User: The target is the PTS IIA-like nitrogen-regulatory protein PtsN from Pseudomonadota, and the binder is a 91-residue minibinder.
Target: MNIANLLAPERTRCGATATSKKRCLELLSELLTGDDADPSTRAVFESLISRERLGSTGLGKGVALPHARAPGIDQATAALLRLDKPVDFDAIDRQPVDLLFALLVPEHSTDEHLRILARLAEMFSDPDLCERLRTCGSETELYETVLAWQDSRSGS
Starting binder: GIEEKVEELKEEVFEVAKEAEKVAEKEPEEEGDVDRLIFYKLFKLAPYFQRYEKLKEKENEEEVFEELKRQVKRGIREFRRELREIRRKHQ

Predicted complex (target, then binder):
Amino acid sequence: MNIANLLAPERTRCGATATSKKRCLELLSELLTGDDADPSTRAVFESLISRERLGSTGLGKGVALPHARAPGIDQATAALLRLDKPVDFDAIDRQPVDLLFALLVPEHSTDEHLRILARLAEMFSDPDLCERLRTCGSETELYETVLAWQDSRSGS
Amino acid sequence: GIEEKVEELKEEVFEVAKEAEKVAEKEPEEEGDVDRLIFYKLFKLAPYFQRYEKLKEKENEEEVFEELKRQVKRGIREFRRELREIRRKHQ
């Protein structure tokens, strides 16, 4: 599974400010959709918030993986957000969150969703990676850090 | 070889997660509890796979794998037990 294919530098953001879970999901929806998107930014936000209401996607150790199935999407899409200050997210360890990786998947996808989530769980359980993501100075550097992590795990 | 066995363990986890999703498809009231269970178990088990990957070339690979296997098998048993508990509560 190649997580870097789900991202792009324009869907990464460092140095963002948000003071609530709702605002975080709004920012992620904006990152996921770009200009003139179909589905719209609002539709993506509603999908993310609806899933979040079933139970927090805060994993612990300052990480959240907001995710949803979204109508009108042909392939999985992701965004990566680092906050300047951690925000309360109802995470499982009750720690605030500063790293958020959002994932949208097509409604008809069954196995792909679980495999992506498992890969993300592996990625964000690596404390060296999380430290590097927290110290990046640009969106390009965030994206390249994910690429480098994935390349090191391919054994080349 | 051992890497093939690691992939088999990963597939065992995915099969339980797929089993859980099929349960949730039939019972909307259980969907939230089941989704949280899947999410939690994947995140809780991932450090064991990550530790295997970091240590397999630096320590005795067979011993590192046996620890991974023990923890994953226990996690799968707990996953299935908790899934049954969710179903019992909603019946």
Everything here is computed, not measured: a structure prediction model supplies the poses, and its scoring of the interface decides whether a mutation counts as helping or hurting. The starting design is the current lead. Do A46V and Q50Y, made together, hurt the binder's binding?

Reply: Yes, the pair is predicted to weaken it. Both positions are on the binder's helix 2. Val46 keeps the contacts Ala46 had, with the target's Ala121 and Glu122. Gln50 gives up its hydrogen bond to the target's Arg153, and Tyr50 rests against Asp126 and Pro127 instead. Losing that polar partner may be part of the cost, but the two mutations can't be separated here. The starting design stays the lead.

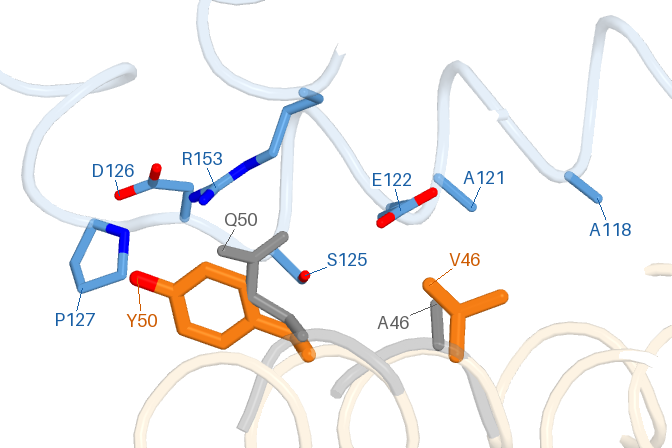
Close-up of A46V and Q50Y, with the old side chains in gray, the new ones in orange and target residues including Ala121, Glu122, Asp126 and Arg153 in blue. These views use one predicted model apiece and draw its polar contacts as dashes; only those that persist from model to model count as bonds in the text.

User: Which direction does the predicted affinity for the target move with F39L, also on helix 2?

Reply: Upward, by a clear margin in the predictions. Phe39 sits in a mostly greasy pocket formed by the target's Thr57, Leu59, Leu65 and His67. Leu39 lets go of Leu65, keeps the other three and picks up Leu117. Perhaps the smaller side chain, still fully hydrophobic, simply fits better among these residues. This mutant becomes the current lead.

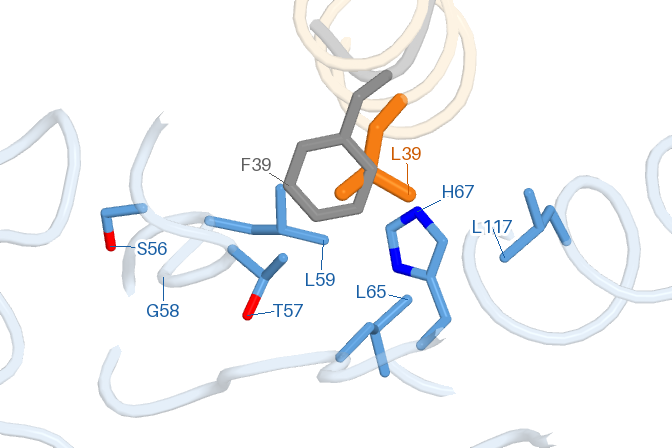
Close-up of F39L beside the target's Thr57, Leu59, Leu65, His67 and Leu117.

User: With Leu39 now in the lead, is binding lost with E53F, further along helix 2?

Reply: No, it's predicted to hold about level. Glu53 only grazes the target's Arg153, while Phe53 lies firmly against it. Elsewhere, Lys18 of the binder loses its salt bridge with the target's Asp111, and Gln50 loses its packing against Glu122. The gain and the losses may roughly cancel. With no improvement, Glu53 stays.

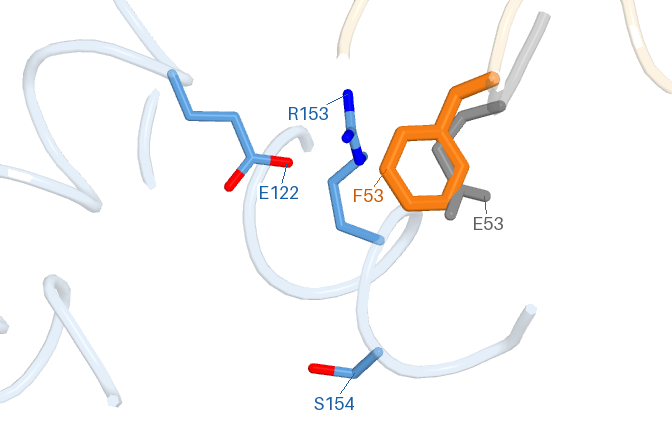
Close-up of E53F near the target's Glu122 and Arg153.

User: How does the A46G mutant stack up against the current lead on predicted binding?

Reply: Behind it. Ala46 nestles against the target's Ala121 and Glu122. Gly46 has no side chain to offer and makes only glancing contact with Glu122 and Ser125. Binder residues Ala17 and Gln50 also lose packing, against Leu114 and Glu122 respectively. The missing methyl group is a likely part of the problem. Ala46 stays in the lead.

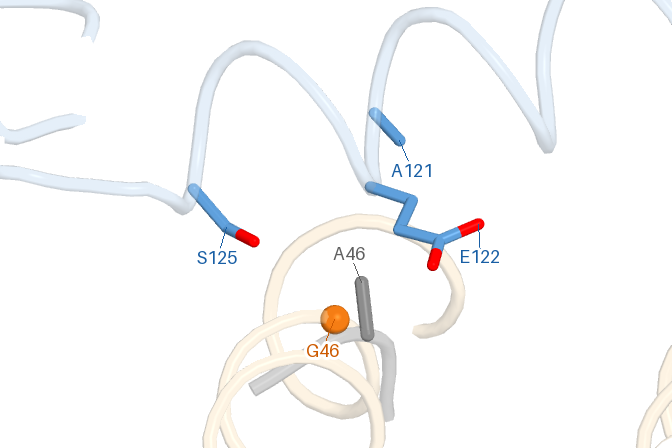
Close-up of A46G facing the target's Ala121, Glu122 and Ser125.

User: K54L, near the end of helix 2: keep or toss, binding-wise?

Reply: Toss; the model expects weaker binding. Lys54 forms salt bridges with two target acids, Asp126 and Asp128. Leu54 has no charge to answer them and finds no steady contact of its own. Gln50 also drops its hydrogen bond to the backbone of Glu122. The lost charge pairing is the plainest explanation, and the lead keeps its lysine.

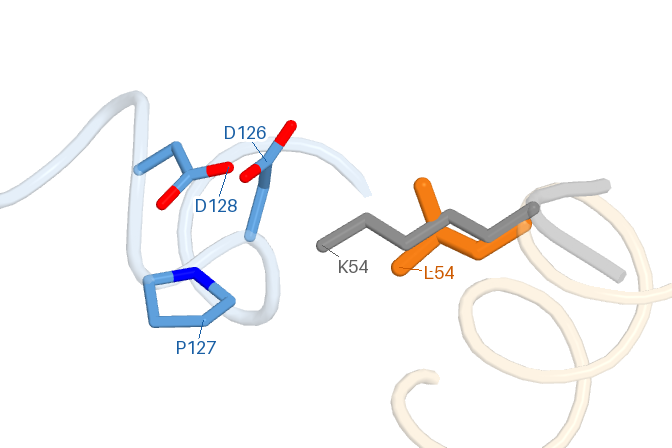
Close-up of K54L next to the target's Asp126, Pro127 and Asp128.

User: Tighter or looser predicted binding after L39F and P47R together? The first puts the original phenylalanine back.

Reply: Looser. Phe39 touches everything Leu39 did and regains the target's Leu65, so a count of neighbors doesn't explain the drop. Pro47 rests on the target's Ser125, which Arg47 hardly reaches. Ala46 and Phe43 also lose contacts, with Glu122 and Phe124. The result agrees with the earlier preference for leucine at 39, but the arginine could be to blame as well. The lead is unchanged.

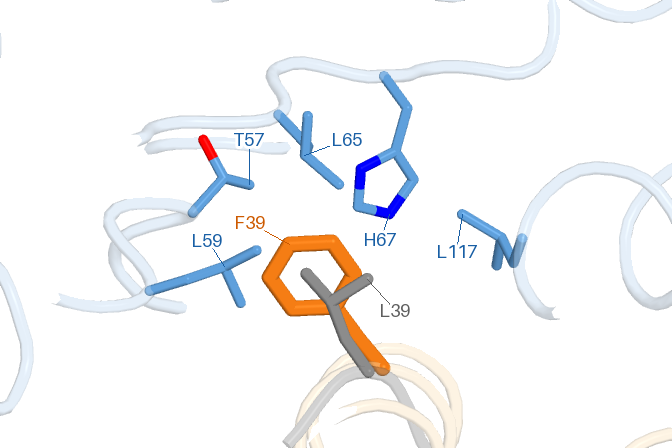
Close-up of L39F against the target's Thr57, Leu59, Leu65, His67 and Leu117.

User: Does G32F, at the start of helix 2, hurt the binder's binding?

Reply: Yes, and the predicted loss is large. Gly32 lies close to the target's Leu54 with little real contact. Phe32 packs against both Leu54 and Gly55, yet other contacts go: Asp35 loses its hydrogen bond to the target's His67, and Glu21 loses its packing against His113. A side chain this bulky may be crowding a tight spot. Gly32 stays.

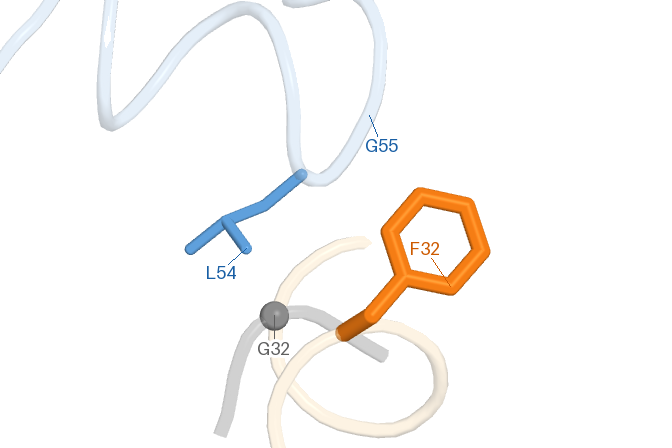
Close-up of G32F against the target's Leu54 and Gly55.

User: Which direction does predicted affinity move with K18V on helix 1 and F43E on helix 2, made together?

Reply: Downward, and far. Val18 still touches the target's Asp111 and Leu114 but can't form the salt bridge Lys18 had with Asp111. Phe43 sits among Leu59, Ala121 and Phe124 of the target, and Glu43 keeps only Leu59. Placing a charge in that hydrophobic patch is a likely cause, though the lost salt bridge may contribute. Neither mutation is carried forward.

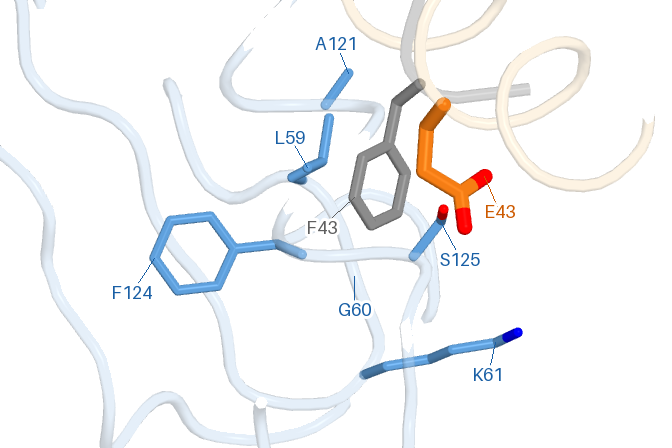
Close-up of F43E near the target's Leu59, Ala121 and Phe124.

User: Is binding lost with E21H on helix 1 plus K54W on helix 2?

Reply: Yes, it's predicted to decline. Glu21 hydrogen-bonds to the target's His113 and packs against both His113 and Leu114; His21 keeps only Leu114. Trp54, like Leu54 before it, loses the salt bridges to Asp126 and Asp128 and settles on nothing. Either loss could matter, and this mutant doesn't say which weighs more. The lead keeps Glu21 and Lys54.

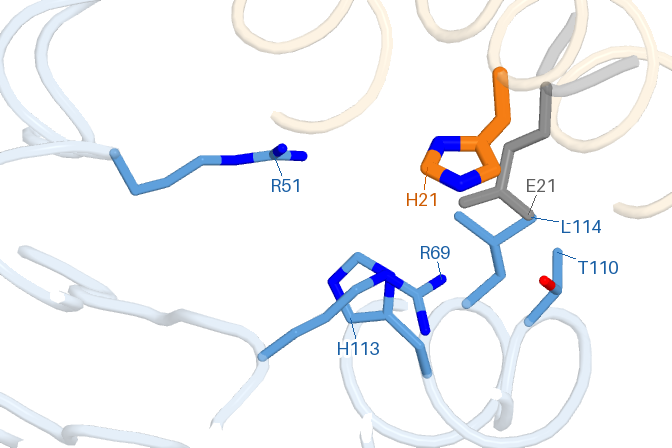
Close-up of E21H near the target's Thr110, His113 and Leu114.

User: How does E21F, on its own, stack up against the current lead?

Reply: Behind it, according to the model. Phe21 packs against the target's Thr110 and Leu114 but loses both the hydrogen bond and the packing with His113. More hydrophobic surface doesn't seem to make up for that polar partner. Glu21 remains.

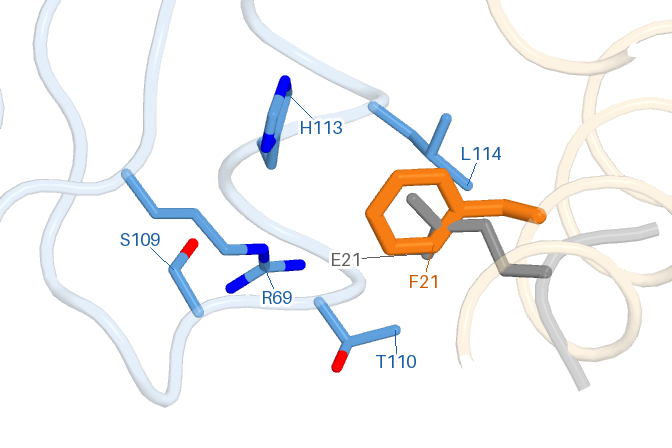
Close-up of E21F beside the target's Thr110, His113 and Leu114.

User: A17E, on helix 1: keep or toss, binding-wise?

Reply: Either; predicted binding is about the same. Ala17 and Glu17 both pack against the target's Leu114. Around them, Phe43 gains Leu65, while Gln50 loses its hydrogen bond to the backbone of Glu122 and Ala46 loses its contact with Glu122. Position 17 looks tolerant, perhaps because its one contact survives. The lead keeps Ala17.

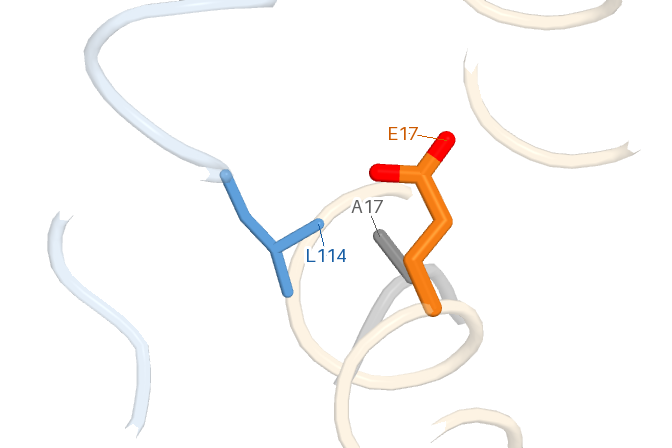
Close-up of A17E resting on the target's Leu114.

User: Tighter or looser after E7Q and F14W, both on helix 1?

Reply: Looser, in the predictions. Residue 7 has no steady target contact as either Glu or Gln. Phe14 packs against the target's Asp111, Leu114 and Arg115; Trp14 keeps the last two and loses Asp111. Nearby, Glu11 loses its salt bridge with Arg115. The larger ring may be disturbing that neighborhood, though E7Q can't be ruled out. Phe14 and Glu7 stay.

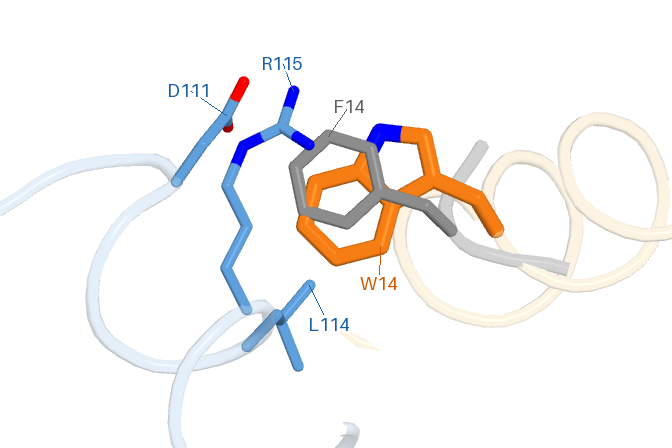
Close-up of F14W near the target's Asp111, Leu114 and Arg115.

User: Do Q50N on helix 2 and E57G in the loop after it hurt the binder's binding?

Reply: No, they help, and the predicted gain is large. Asn50 makes the same contacts as Gln50: hydrogen bonds to the target's Arg153 and to the backbone of Glu122, plus packing against Glu122. Residue 57 touches nothing steadily before or after. Phe14 gains Ala118 and Phe49 gains Glu122, while Lys18 loses its packing with Asp111 and Leu114. These shifts don't account for so big a change, and the two mutations can't be told apart. Together they form the new current lead.

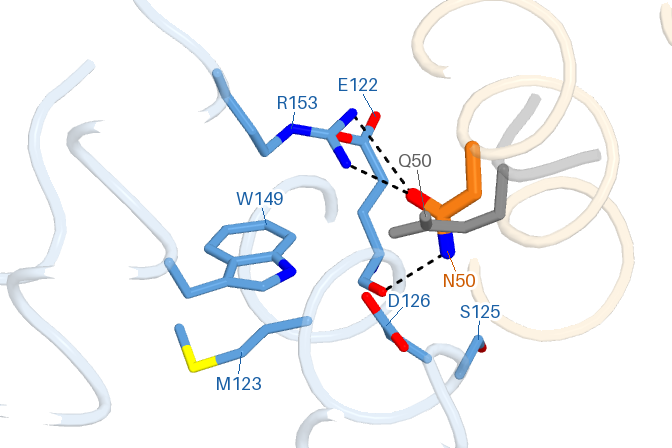
Close-up of Q50N among the target's Glu122, Asp126 and Arg153.

User: On this new lead, which direction does predicted affinity move with E21N?

Reply: Downward. Asn21 is polar but shorter than Glu21 and uncharged, and it keeps only the packing with the target's Leu114. As with His21 and Phe21, contact with His113 is gone, which is the likeliest reason for the drop. Glu21 stays again.

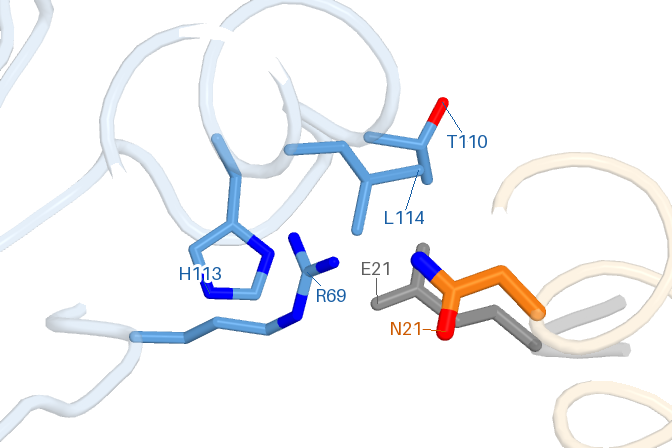
Close-up of E21N near the target's His113 and Leu114.

User: Is binding lost with R36Y, on helix 2?

Reply: Yes, the model has it declining. Arg36 lies against the target's Gly55. Tyr36 loses that and merely brushes Arg51, Ser56 and Ile92. Swapping one settled contact for three weak ones may explain the drop. The lead keeps Arg36.

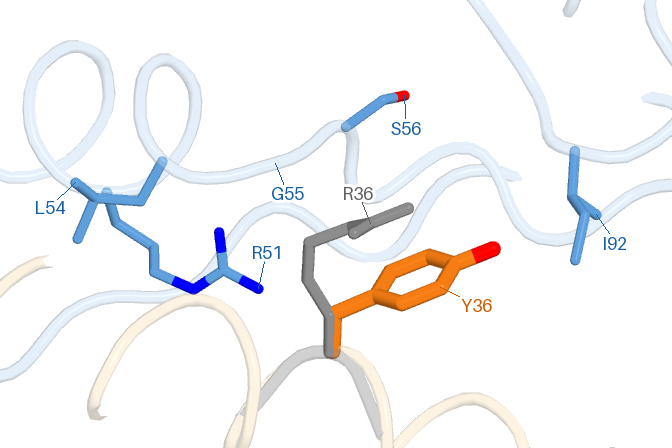
Close-up of R36Y near the target's Arg51, Gly55, Ser56 and Ile92.

User: How does P47L stack up against the current lead?

Reply: Behind it, by prediction. Leu47 still packs against the target's Ser125 and adds Lys61, so the mutated position itself gains contact. The losses come elsewhere: Arg36 loses Gly55, Leu39 loses Leu117 and Phe14 loses Ala118. The larger side chain may slightly shift how the helices sit. Pro47 stays.

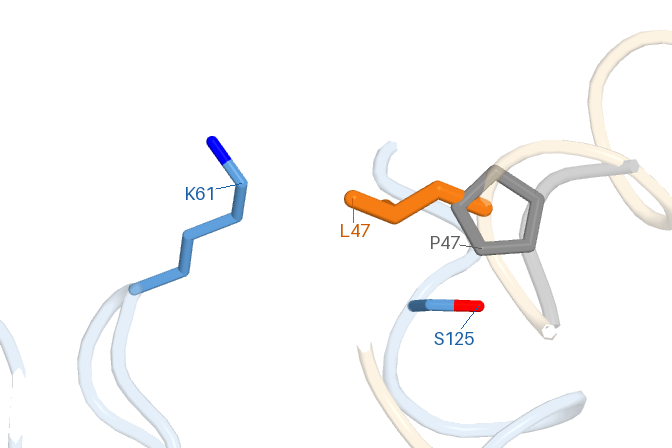
Close-up of P47L beside the target's Lys61 and Ser125.

User: L42I with P47N, both on helix 2: keep or toss?

Reply: Toss; predicted binding falls a long way. Leu42 packs against the target's Leu117 and Ala118, and Ile42 keeps only Ala118. Asn47 trades the Ser125 contact for a hydrogen bond to Lys61. Asp35 also loses its hydrogen bond to His67. The lost hydrophobic contact with Leu117 may matter, but the pair can't be split. Leu42 and Pro47 remain.

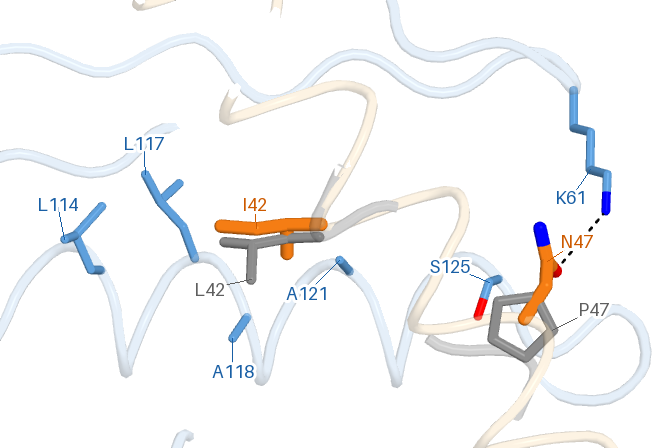
Close-up of L42I and P47N near the target's Lys61, Leu117, Ala118 and Ser125.

User: Tighter or looser after A46D?

Reply: Looser, and by a wide predicted margin. Asp46 gains a hydrogen bond to the backbone of the target's Glu122 but loses Ala121. Farther off, Glu11 loses its salt bridge with Arg115. Setting a negative charge beside the acidic Glu122 is a probable drawback, one the new hydrogen bond doesn't offset. The lead keeps Ala46.

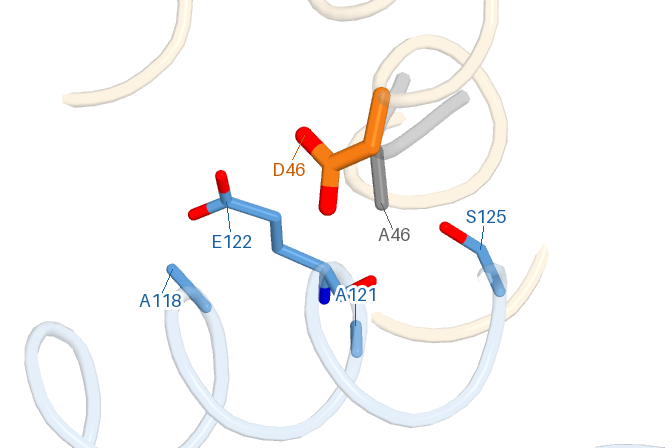
Close-up of A46D against the target's Ala121 and Glu122.

User: So which design ends up best?

Reply: The lead formed by Q50N and E57G on top of F39L. It is predicted to bind far better than the starting design, though whether it really binds is unknown.
Final binder: GIEEKVEELKEEVFEVAKEAEKVAEKEPEEEGDVDRLILYKLFKLAPYFNRYEKLKGKENEEEVFEELKRQVKRGIREFRRELREIRRKHQ

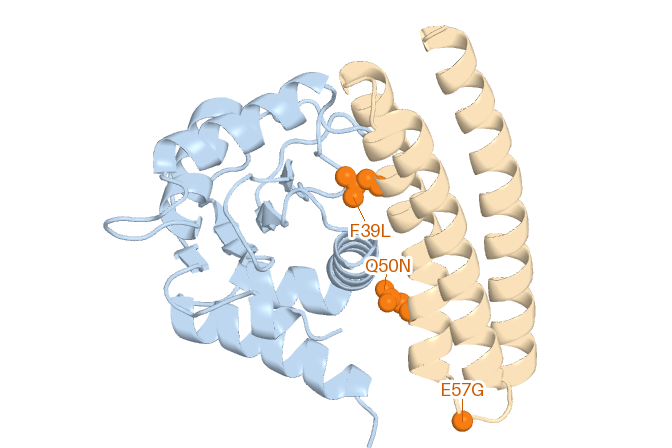
The whole final complex, with the target in pale blue, the binder in pale orange and the side chains that differ from the start as orange spheres.

User: What does this target want from a binder?

Reply: The predictions favor two helices with a hydrophobic core and well-matched polar contacts around it. In the core, Leu39, Leu42 and Phe43 cover the target's Leu59, Leu117, Ala121 and Phe124. Leucine is favored over phenylalanine at 39, and a charge at 43 looks risky, though it was only tried alongside K18V. Phe14 belongs to the same greasy surface, over Leu114 and Ala118.

Position 46 wants a small side chain: glycine and aspartate are both predicted worse, and valine fares worse in a pair. Gly32 seems to need to stay small, and Pro47 has no better replacement among those tried.

Among the polar positions, Glu21 is the clearest case, since histidine, phenylalanine and asparagine all lose His113 and all come out worse. Glu11 and Asp35 pair with the target's Arg115 and Arg51, and Arg36 is favored over tyrosine. A lysine at 54 suits the acidic Asp126 and Asp128; its salt bridges don't appear in the final model, but both replacements tried were predicted worse. Asn50 serves Arg153 and Glu122, though its share of the large gain can't be separated from that of Gly57.

Positions 17 and 53 look tolerant. What to avoid is bulk in tight spots, negative charge beside Glu122, and giving up a polar partner for extra hydrophobic surface.